The target is an Hpt domain-containing protein from Paracoccus sulfuroxidans, possibly a single domain of it. Its site is a helical surface where nonpolar side chains lie among charged and polar ones.

Target sequence: MIDWARIVELRDEVGEEEFSPLLELFLDEIESVIMRLPHNDADRMWRDLHFLKGCARNLGFRSLGCLCEAGERQCARNPLAGLRIADVLSCYAESKLLLMRDLSRHDLSQPQARPA

The binder is an antibody Fv, with its heavy chain (HC) and light chain (LC) each numbered sequentially.

Starting design: VH: EVQLQESGPSLVKPSQTLSLTCSVTGDSITRGEWSWIRKFPGNKLEYMGYIDSSGSTGYHPSLKSRISITRDTSKNQHYLQLSSVTTEDTATYYCANLKKNYWGEGTLVTVSA VL: DIVLTQSPATLSVTPGDSVSLSCRASQSVGFFLHWYQQKSHESPRLLIKYIKFRSSGIPSRFSGSGSGTDFTLSINSVETEDFGMYFCQQSNDDLPTFGGGTKLEIK

The two are predicted to dock like this:
Amino acid sequence: MIDWARIVELRDEVGEEEFSPLLELFLDEIESVIMRLPHNDADRMWRDLHFLKGCARNLGFRSLGCLCEAGERQCARNPLAGLRIADVLSCYAESKLLLMRDLSRHDLSQPQARPA
Amino acid sequence: EVQLQESGPSLVKPSQTLSLTCSVTGDSITRGEWSWIRKFPGNKLEYMGYIDSSGSTGYHPSLKSRISITRDTSKNQHYLQLSSVTTEDTATYYCANLKKNYWGEGTLVTVSA
Amino acid sequence: DIVLTQSPATLSVTPGDSVSLSCRASQSVGFFLHWYQQKSHESPRLLIKYIKFRSSGIPSRFSGSGSGTDFTLSINSVETEDFGMYFCQQSNDDLPTFGGGTKLEIK
């Protein structure tokens, strides 16, 4: 569900001080887009799924990224067919819960992995 | 510490194939996206393409007919091949992983008769 | 493809001046907009990720702002080490693209 190596990379790129605000940006942007789904317009649906895919992959939400990619492809072939918004919401909610639950645990596993 | 090092010929004749190697130490090329980027005279950067963890590739549309990016995971290397080069392909070539902020030192390739 | 247009092409300044470099995208890139510095004979150096987040080790005189299609890199009190090329880069999923660059040079 979550690519923890990617999340650790993201923290290392900006440092610990900037990581929390950056994580909040990703989560706020994802939630803003999810709140406006579904669309009756296939082009708007495609753009939103494309953006969600980008956010998910950059953050490390692997399952959400795969789900949005599948939805993006369906919009190109059969607009609005097959994608259930409830699945997107459930996948995001589970991903966020796992992130918040396990975030401190994976901080201990990254390259400074000297145990406390 | 992760290091990326480009290697290959510095001079290539028009119509030939440009072949470069990126050697990676300190991280595995089986994870992430590994890219080639070039800088032209005049300081313009062009993203050429990538190879991802599954071995799938994506290429800049203007290069799609001439470019190939491959890898050898046992050597921890990835490769650029650019066929049918012209003098317009003269550039400094970088291998990179943009998400991890890894960059090679770059290698200048001159295409000249 | 997403085209990034940087302006001005060249900025001539004296150390101590404050400057702003513009990057405009041909379509929205969300917050997937990044800034690089490249000095002569060096590889690109990441300055700012996701519009405004400084990469680790980047001095606080560098800051980023903007949204959607219009982005700015600001350098407060330019130092002599800051002269060189500056590029914006988008990573809105498929293929990244770079802007045309702004050259920051000594007046």

Structures and outcomes alike are computed rather than measured, with each change judged from its modelled interface.

Binder residues carry HC or LC here, and all others belong to the target. At the start, LC Phe31, LC Phe32, LC Tyr50 and LC Phe53 cover a patch that includes Leu22, Leu25, Phe26 and Phe51, while HC Lys100 and LC Lys49 form salt bridges with Glu9 and Glu13. Each round is compared with the reference, the best design so far.

What does LC Asn92Leu, in CDR-L3, do to the starting design? It scores above it and becomes the reference. The asparagine only grazes His50, whereas leucine settles against Phe51 and Gly54, plausibly a better match for an aromatic ring and the exposed surface at a glycine. The pose also shifts: LC Phe32 gains Phe26, LC Phe31 leaves Phe51 and Cys55, and HC Lys100 loses its salt bridge, so the benefit may not be purely local.

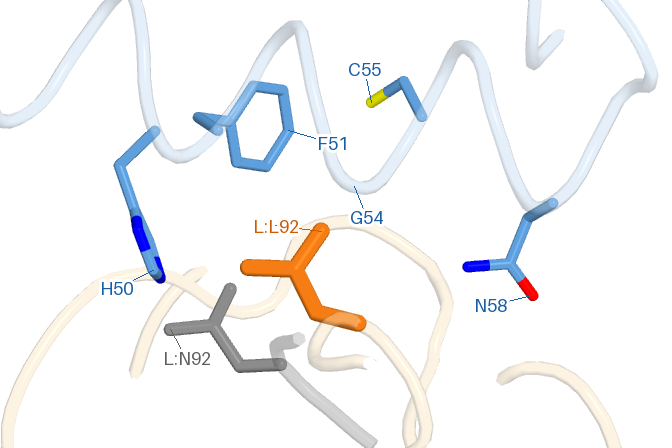
LC Asn92Leu near His50, Phe51 and Gly54, with the old side chain in gray, the new one in orange and target residues in blue. Dashes in these pictures mark polar contacts in a single prediction; the text counts only contacts that most of the models share.

How does LC Tyr50Thr fare in CDR-L2? It ranks far lower, and the reference stands. In the current pose, tyrosine hydrogen-bonds to Arg6 and Glu13 and lies against Leu10, Glu13, Val14, Leu22 and Phe26. Threonine keeps only Leu22, and HC Lys99 loses its packing with Arg6 and Glu9. Threonine has a hydroxyl too, but apparently lacks the reach to use it.

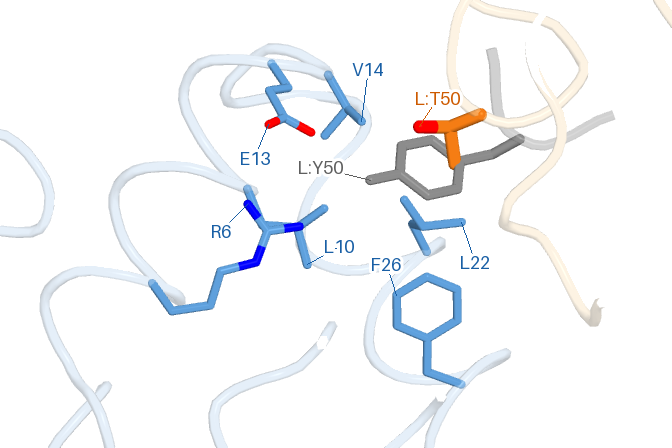
LC Tyr50Thr with Arg6, Glu13, Leu22 and Phe26.

And what of LC Tyr50Ile, a more hydrophobic side chain in the same place? This is expected to hurt, so tyrosine stays. Isoleucine likewise touches only Leu22 and makes neither hydrogen bond, although LC Phe53 picks up Val14. Nonpolar character alone seems unable to replace a long ring with a polar tip.

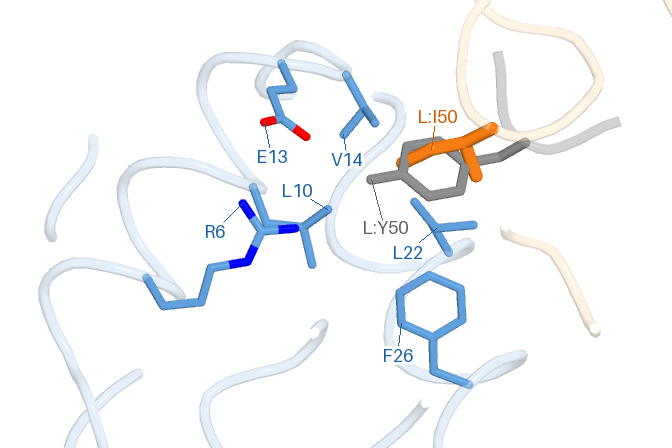
LC Tyr50Ile with Leu10, Val14, Leu22 and Phe26.

What happens with LC Phe31Asp in CDR-L1? The design underperforms the reference in silico and is dropped. Phenylalanine rests on Leu25, Phe26 and Glu29. Aspartate keeps Phe26, gives up Leu25 and brings a negative charge close to Glu29, so lost packing and repulsion probably both contribute.

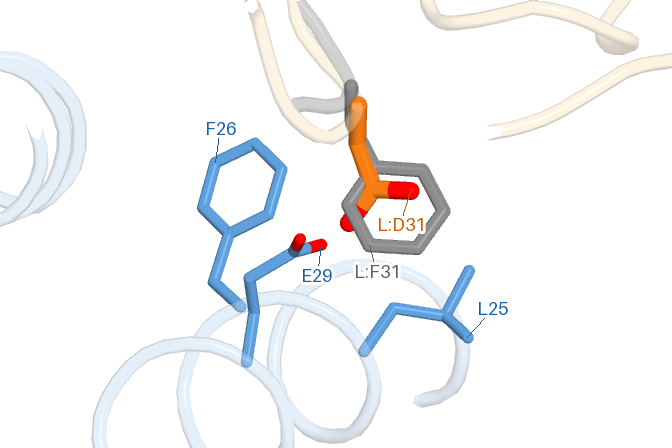
LC Phe31Asp beside Leu25, Phe26 and Glu29.

Where does LC Val29Thr/Gly30Lys/Ser91Tyr, spanning CDR-L1 and CDR-L3, land? Far below the reference, which is kept. LC Lys30 leans on Phe51, which glycine hardly reached, but LC Thr29 loses valine's faint contact with that ring. LC Tyr91 makes no lasting contact, whereas serine's backbone hydrogen-bonded to Asn58. The pose moves, restoring the HC Lys100 salt bridge but costing HC Lys99 its packing. No single change can be blamed.

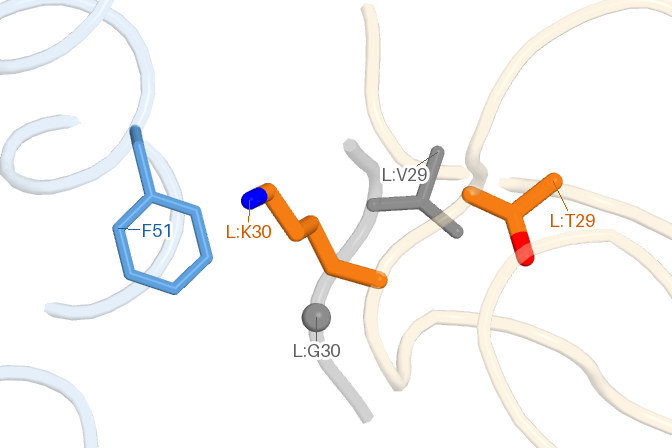
LC Gly30Lys and LC Val29Thr next to Phe51.

What is the effect of LC Phe31Ile? It ranks higher and is carried forward. Isoleucine meets the same Leu25, Phe26 and Glu29 as phenylalanine, so the contacts do not explain the gain. Taken with the aspartate result, this suggests that the position suits a nonpolar side chain but does not need a ring.

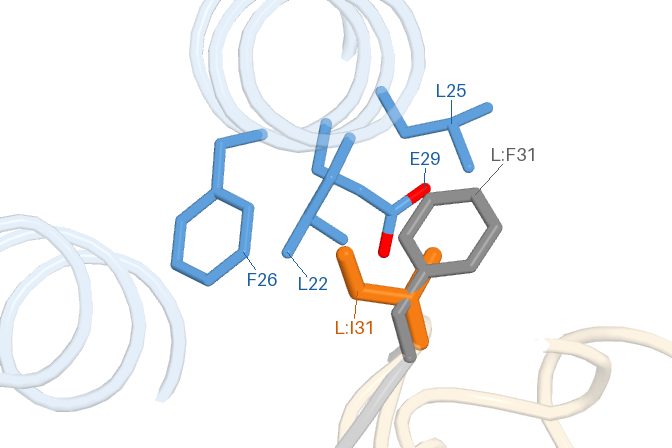
LC Phe31Ile among Leu22, Leu25, Phe26 and Glu29.

How does the interface respond to LC Phe32Ala/Lys49Tyr/Leu92Lys? The variant scores far below the reference and is discarded. It cannot be placed reliably on the target, so only the old contacts are known: LC Phe32 against Phe26, Cys55 and Asn58, framework residue LC Lys49 paired with Glu13, and LC Leu92 on Phe51 and Gly54. Disturbing two packing sites and a salt bridge together may be too much, though their shares are unknown.

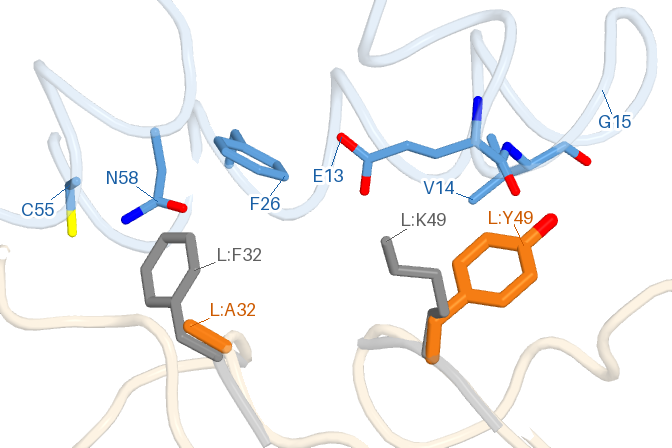
LC Lys49Tyr and LC Phe32Ala, laid onto the earlier design's pose, with Glu13, Phe26, Cys55 and Asn58.

Turning to CDR-H3, what does HC Lys99Arg do? It ranks about level, and lysine is retained. Both side chains lie against Arg6 and put a positive charge near its own, so the exchange leaves the chemistry much as it was.

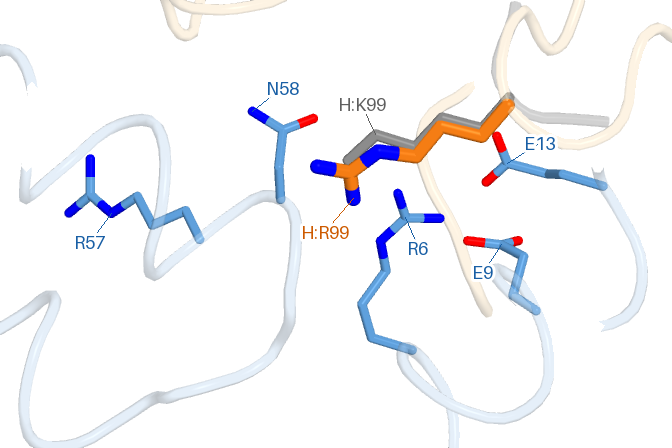
HC Lys99Arg with Arg6, Glu9 and Glu13.

What comes of LC Gly30Tyr/Ile31Leu/Leu92Asp? It underperforms by a wide margin in silico, leaving the reference in place. LC Tyr30 contacts Phe51, LC Leu31 trades Glu29 for Phe51, and LC Asp92 swaps packing on Phe51 and Gly54 for hydrogen bonds to His50. As the pose shifts, LC Phe32 loses Phe26 and LC Tyr50 its bond to Glu13. The new contacts seem not to repay these losses, but the changes cannot be judged separately.

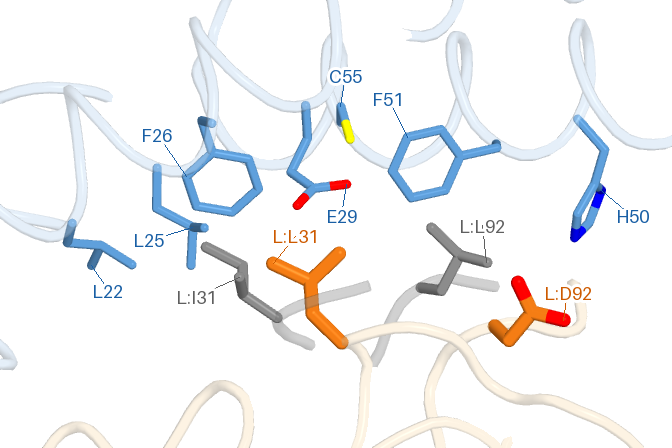
LC Ile31Leu and LC Leu92Asp with Leu25, Phe26, His50 and Phe51.

What about LC Val29Ala by itself? It scores about the same and is not adopted. Either residue merely brushes Phe51, as befits a position at the margin. Elsewhere LC Phe53 gains Pro21 while LC Tyr50 loses Val14.

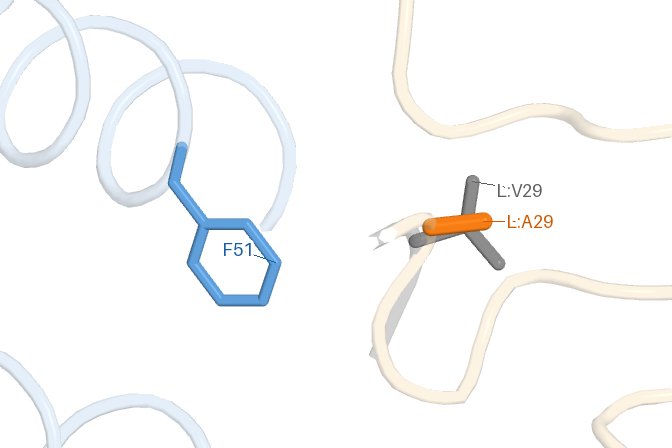
LC Val29Ala near Phe51.

How does HC Lys100Arg, together with LC Phe32Leu/Leu95Ile, compare? The combination outperforms the reference in silico and replaces it. Lysine in the reference is again paired with Glu9, and arginine keeps that salt bridge while adding packing, perhaps through its broad guanidinium group. LC Leu32 preserves the contacts with Phe26, Cys55 and Asn58, and neither residue at LC 95 touches the target consistently. The credit belongs to the three as a set.

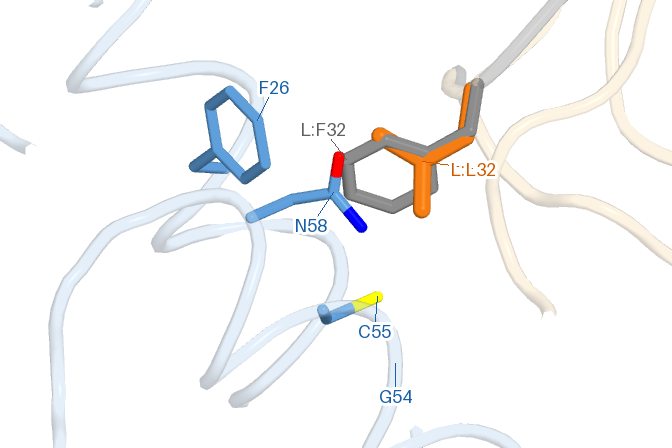
LC Phe32Leu beside Phe26, Gly54, Cys55 and Asn58.

What does LC Tyr50Arg do against this reference? It is expected to hurt badly and is set aside. Arginine forms a salt bridge with Glu13 and still reaches Leu22 and Phe26. However, it loses Leu10, Val14 and the hydrogen bond to Arg6, which now faces a like charge. As with threonine and isoleucine, the likely problem is that it does only part of tyrosine's job.

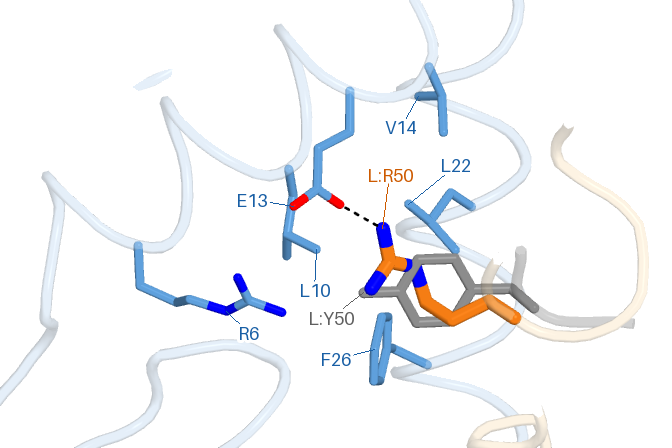
LC Tyr50Arg with Arg6, Glu13, Leu22 and Phe26.

Where does HC Lys99Arg/Arg100Pro with LC Ile31Asn fall? It ranks lower, and none of it is kept. HC Arg99 behaves like lysine, HC Pro100 touches Glu9 but cannot form a salt bridge, and LC Asn31 loses Phe26. LC Tyr50 also lets go of Glu13 and Val14. Since HC Lys99Arg alone was neutral earlier, the other two changes are the likelier causes.

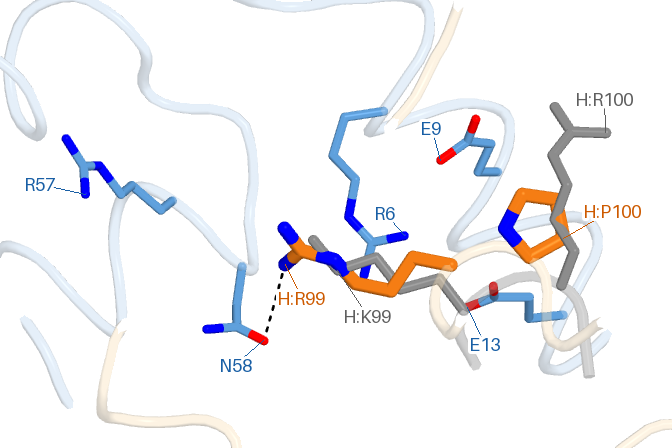
HC Lys99Arg and HC Arg100Pro with Arg6, Glu9 and Glu13.

What follows from LC Ser28Ala in CDR-L1? The design ties, roughly, with the reference, so serine remains. Alanine turns a glancing contact with Phe51 into packing, but a methyl group at this edge apparently adds little.

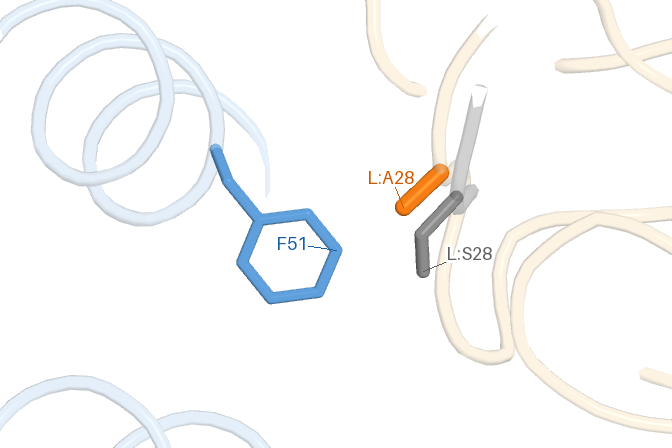
LC Ser28Ala next to Phe51.

And LC Ser28Lys? It is expected neither to help nor to hurt, and the reference holds. Lysine also rests against Phe51, with no salt bridge to the target. Similar results for such different side chains suggest a tolerant position.

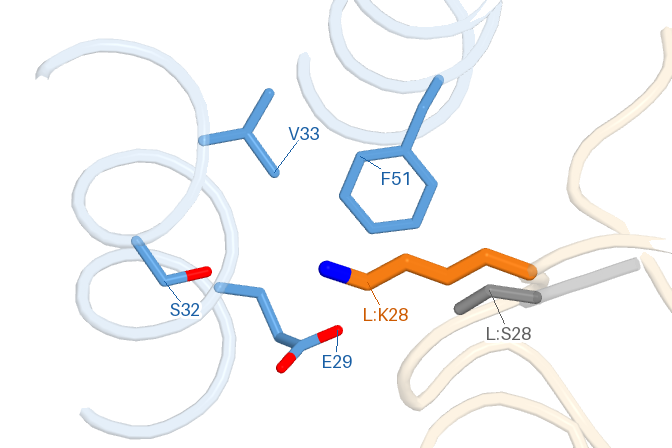
LC Ser28Lys with Glu29, Val33 and Phe51.

How does LC Asp94Glu fare in CDR-L3? It scores on a par with the reference and is not taken up. Aspartate forms a salt bridge with Arg57, which the longer glutamate only skims. That particular pairing therefore seems to contribute little.

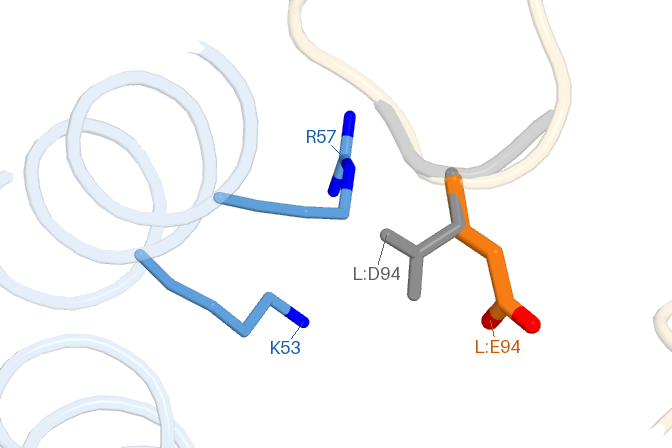
LC Asp94Glu near Lys53 and Arg57.

The best design overall carries HC Lys100Arg and LC Phe31Ile/Phe32Leu/Asn92Leu/Leu95Ile. It ranks far higher than the start, and its interface is predicted with confidence.

Final design: VH: EVQLQESGPSLVKPSQTLSLTCSVTGDSITRGEWSWIRKFPGNKLEYMGYIDSSGSTGYHPSLKSRISITRDTSKNQHYLQLSSVTTEDTATYYCANLKRNYWGEGTLVTVSA VL: DIVLTQSPATLSVTPGDSVSLSCRASQSVGILLHWYQQKSHESPRLLIKYIKFRSSGIPSRFSGSGSGTDFTLSINSVETEDFGMYFCQQSLDDIPTFGGGTKLEIK

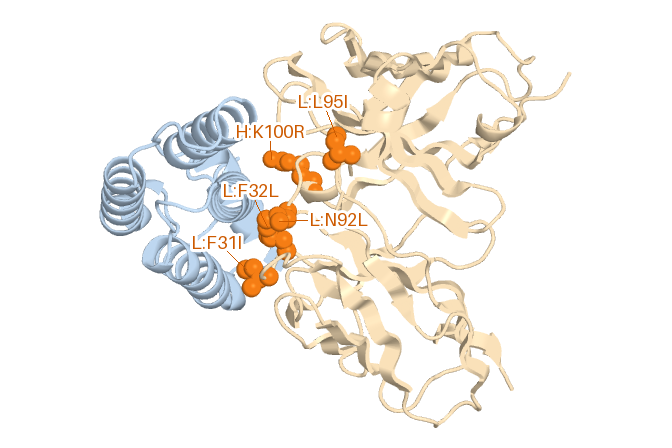
The whole final complex, with the target in pale blue, the binder in pale orange and side chains that differ from the start as orange spheres.

What, then, does this target want from a binder? The predictions most clearly favor tyrosine at LC 50, where one side chain covers Leu10, Val14, Leu22 and Phe26 and hydrogen-bonds to Arg6 and Glu13. They also favor nonpolar packing from isoleucine at LC 31, on Leu25 and Phe26, and leucine at LC 92, on Phe51 and Gly54. Leucine at LC 32 and arginine at HC 100, opposite Glu9, are supported only as part of a group. LC Phe53 on the nonpolar patch and LC Lys49 at Glu13 persist in the final model, though neither is tested alone.

LC 28, LC 29, LC 94 and HC 99 tolerate the single changes tried. The predictions argue against shorter or positively charged replacements for LC Tyr50, against a negative charge at LC 31 beside Glu29, and, more tentatively, against giving up nonpolar packing for polar contacts at the edge of the site.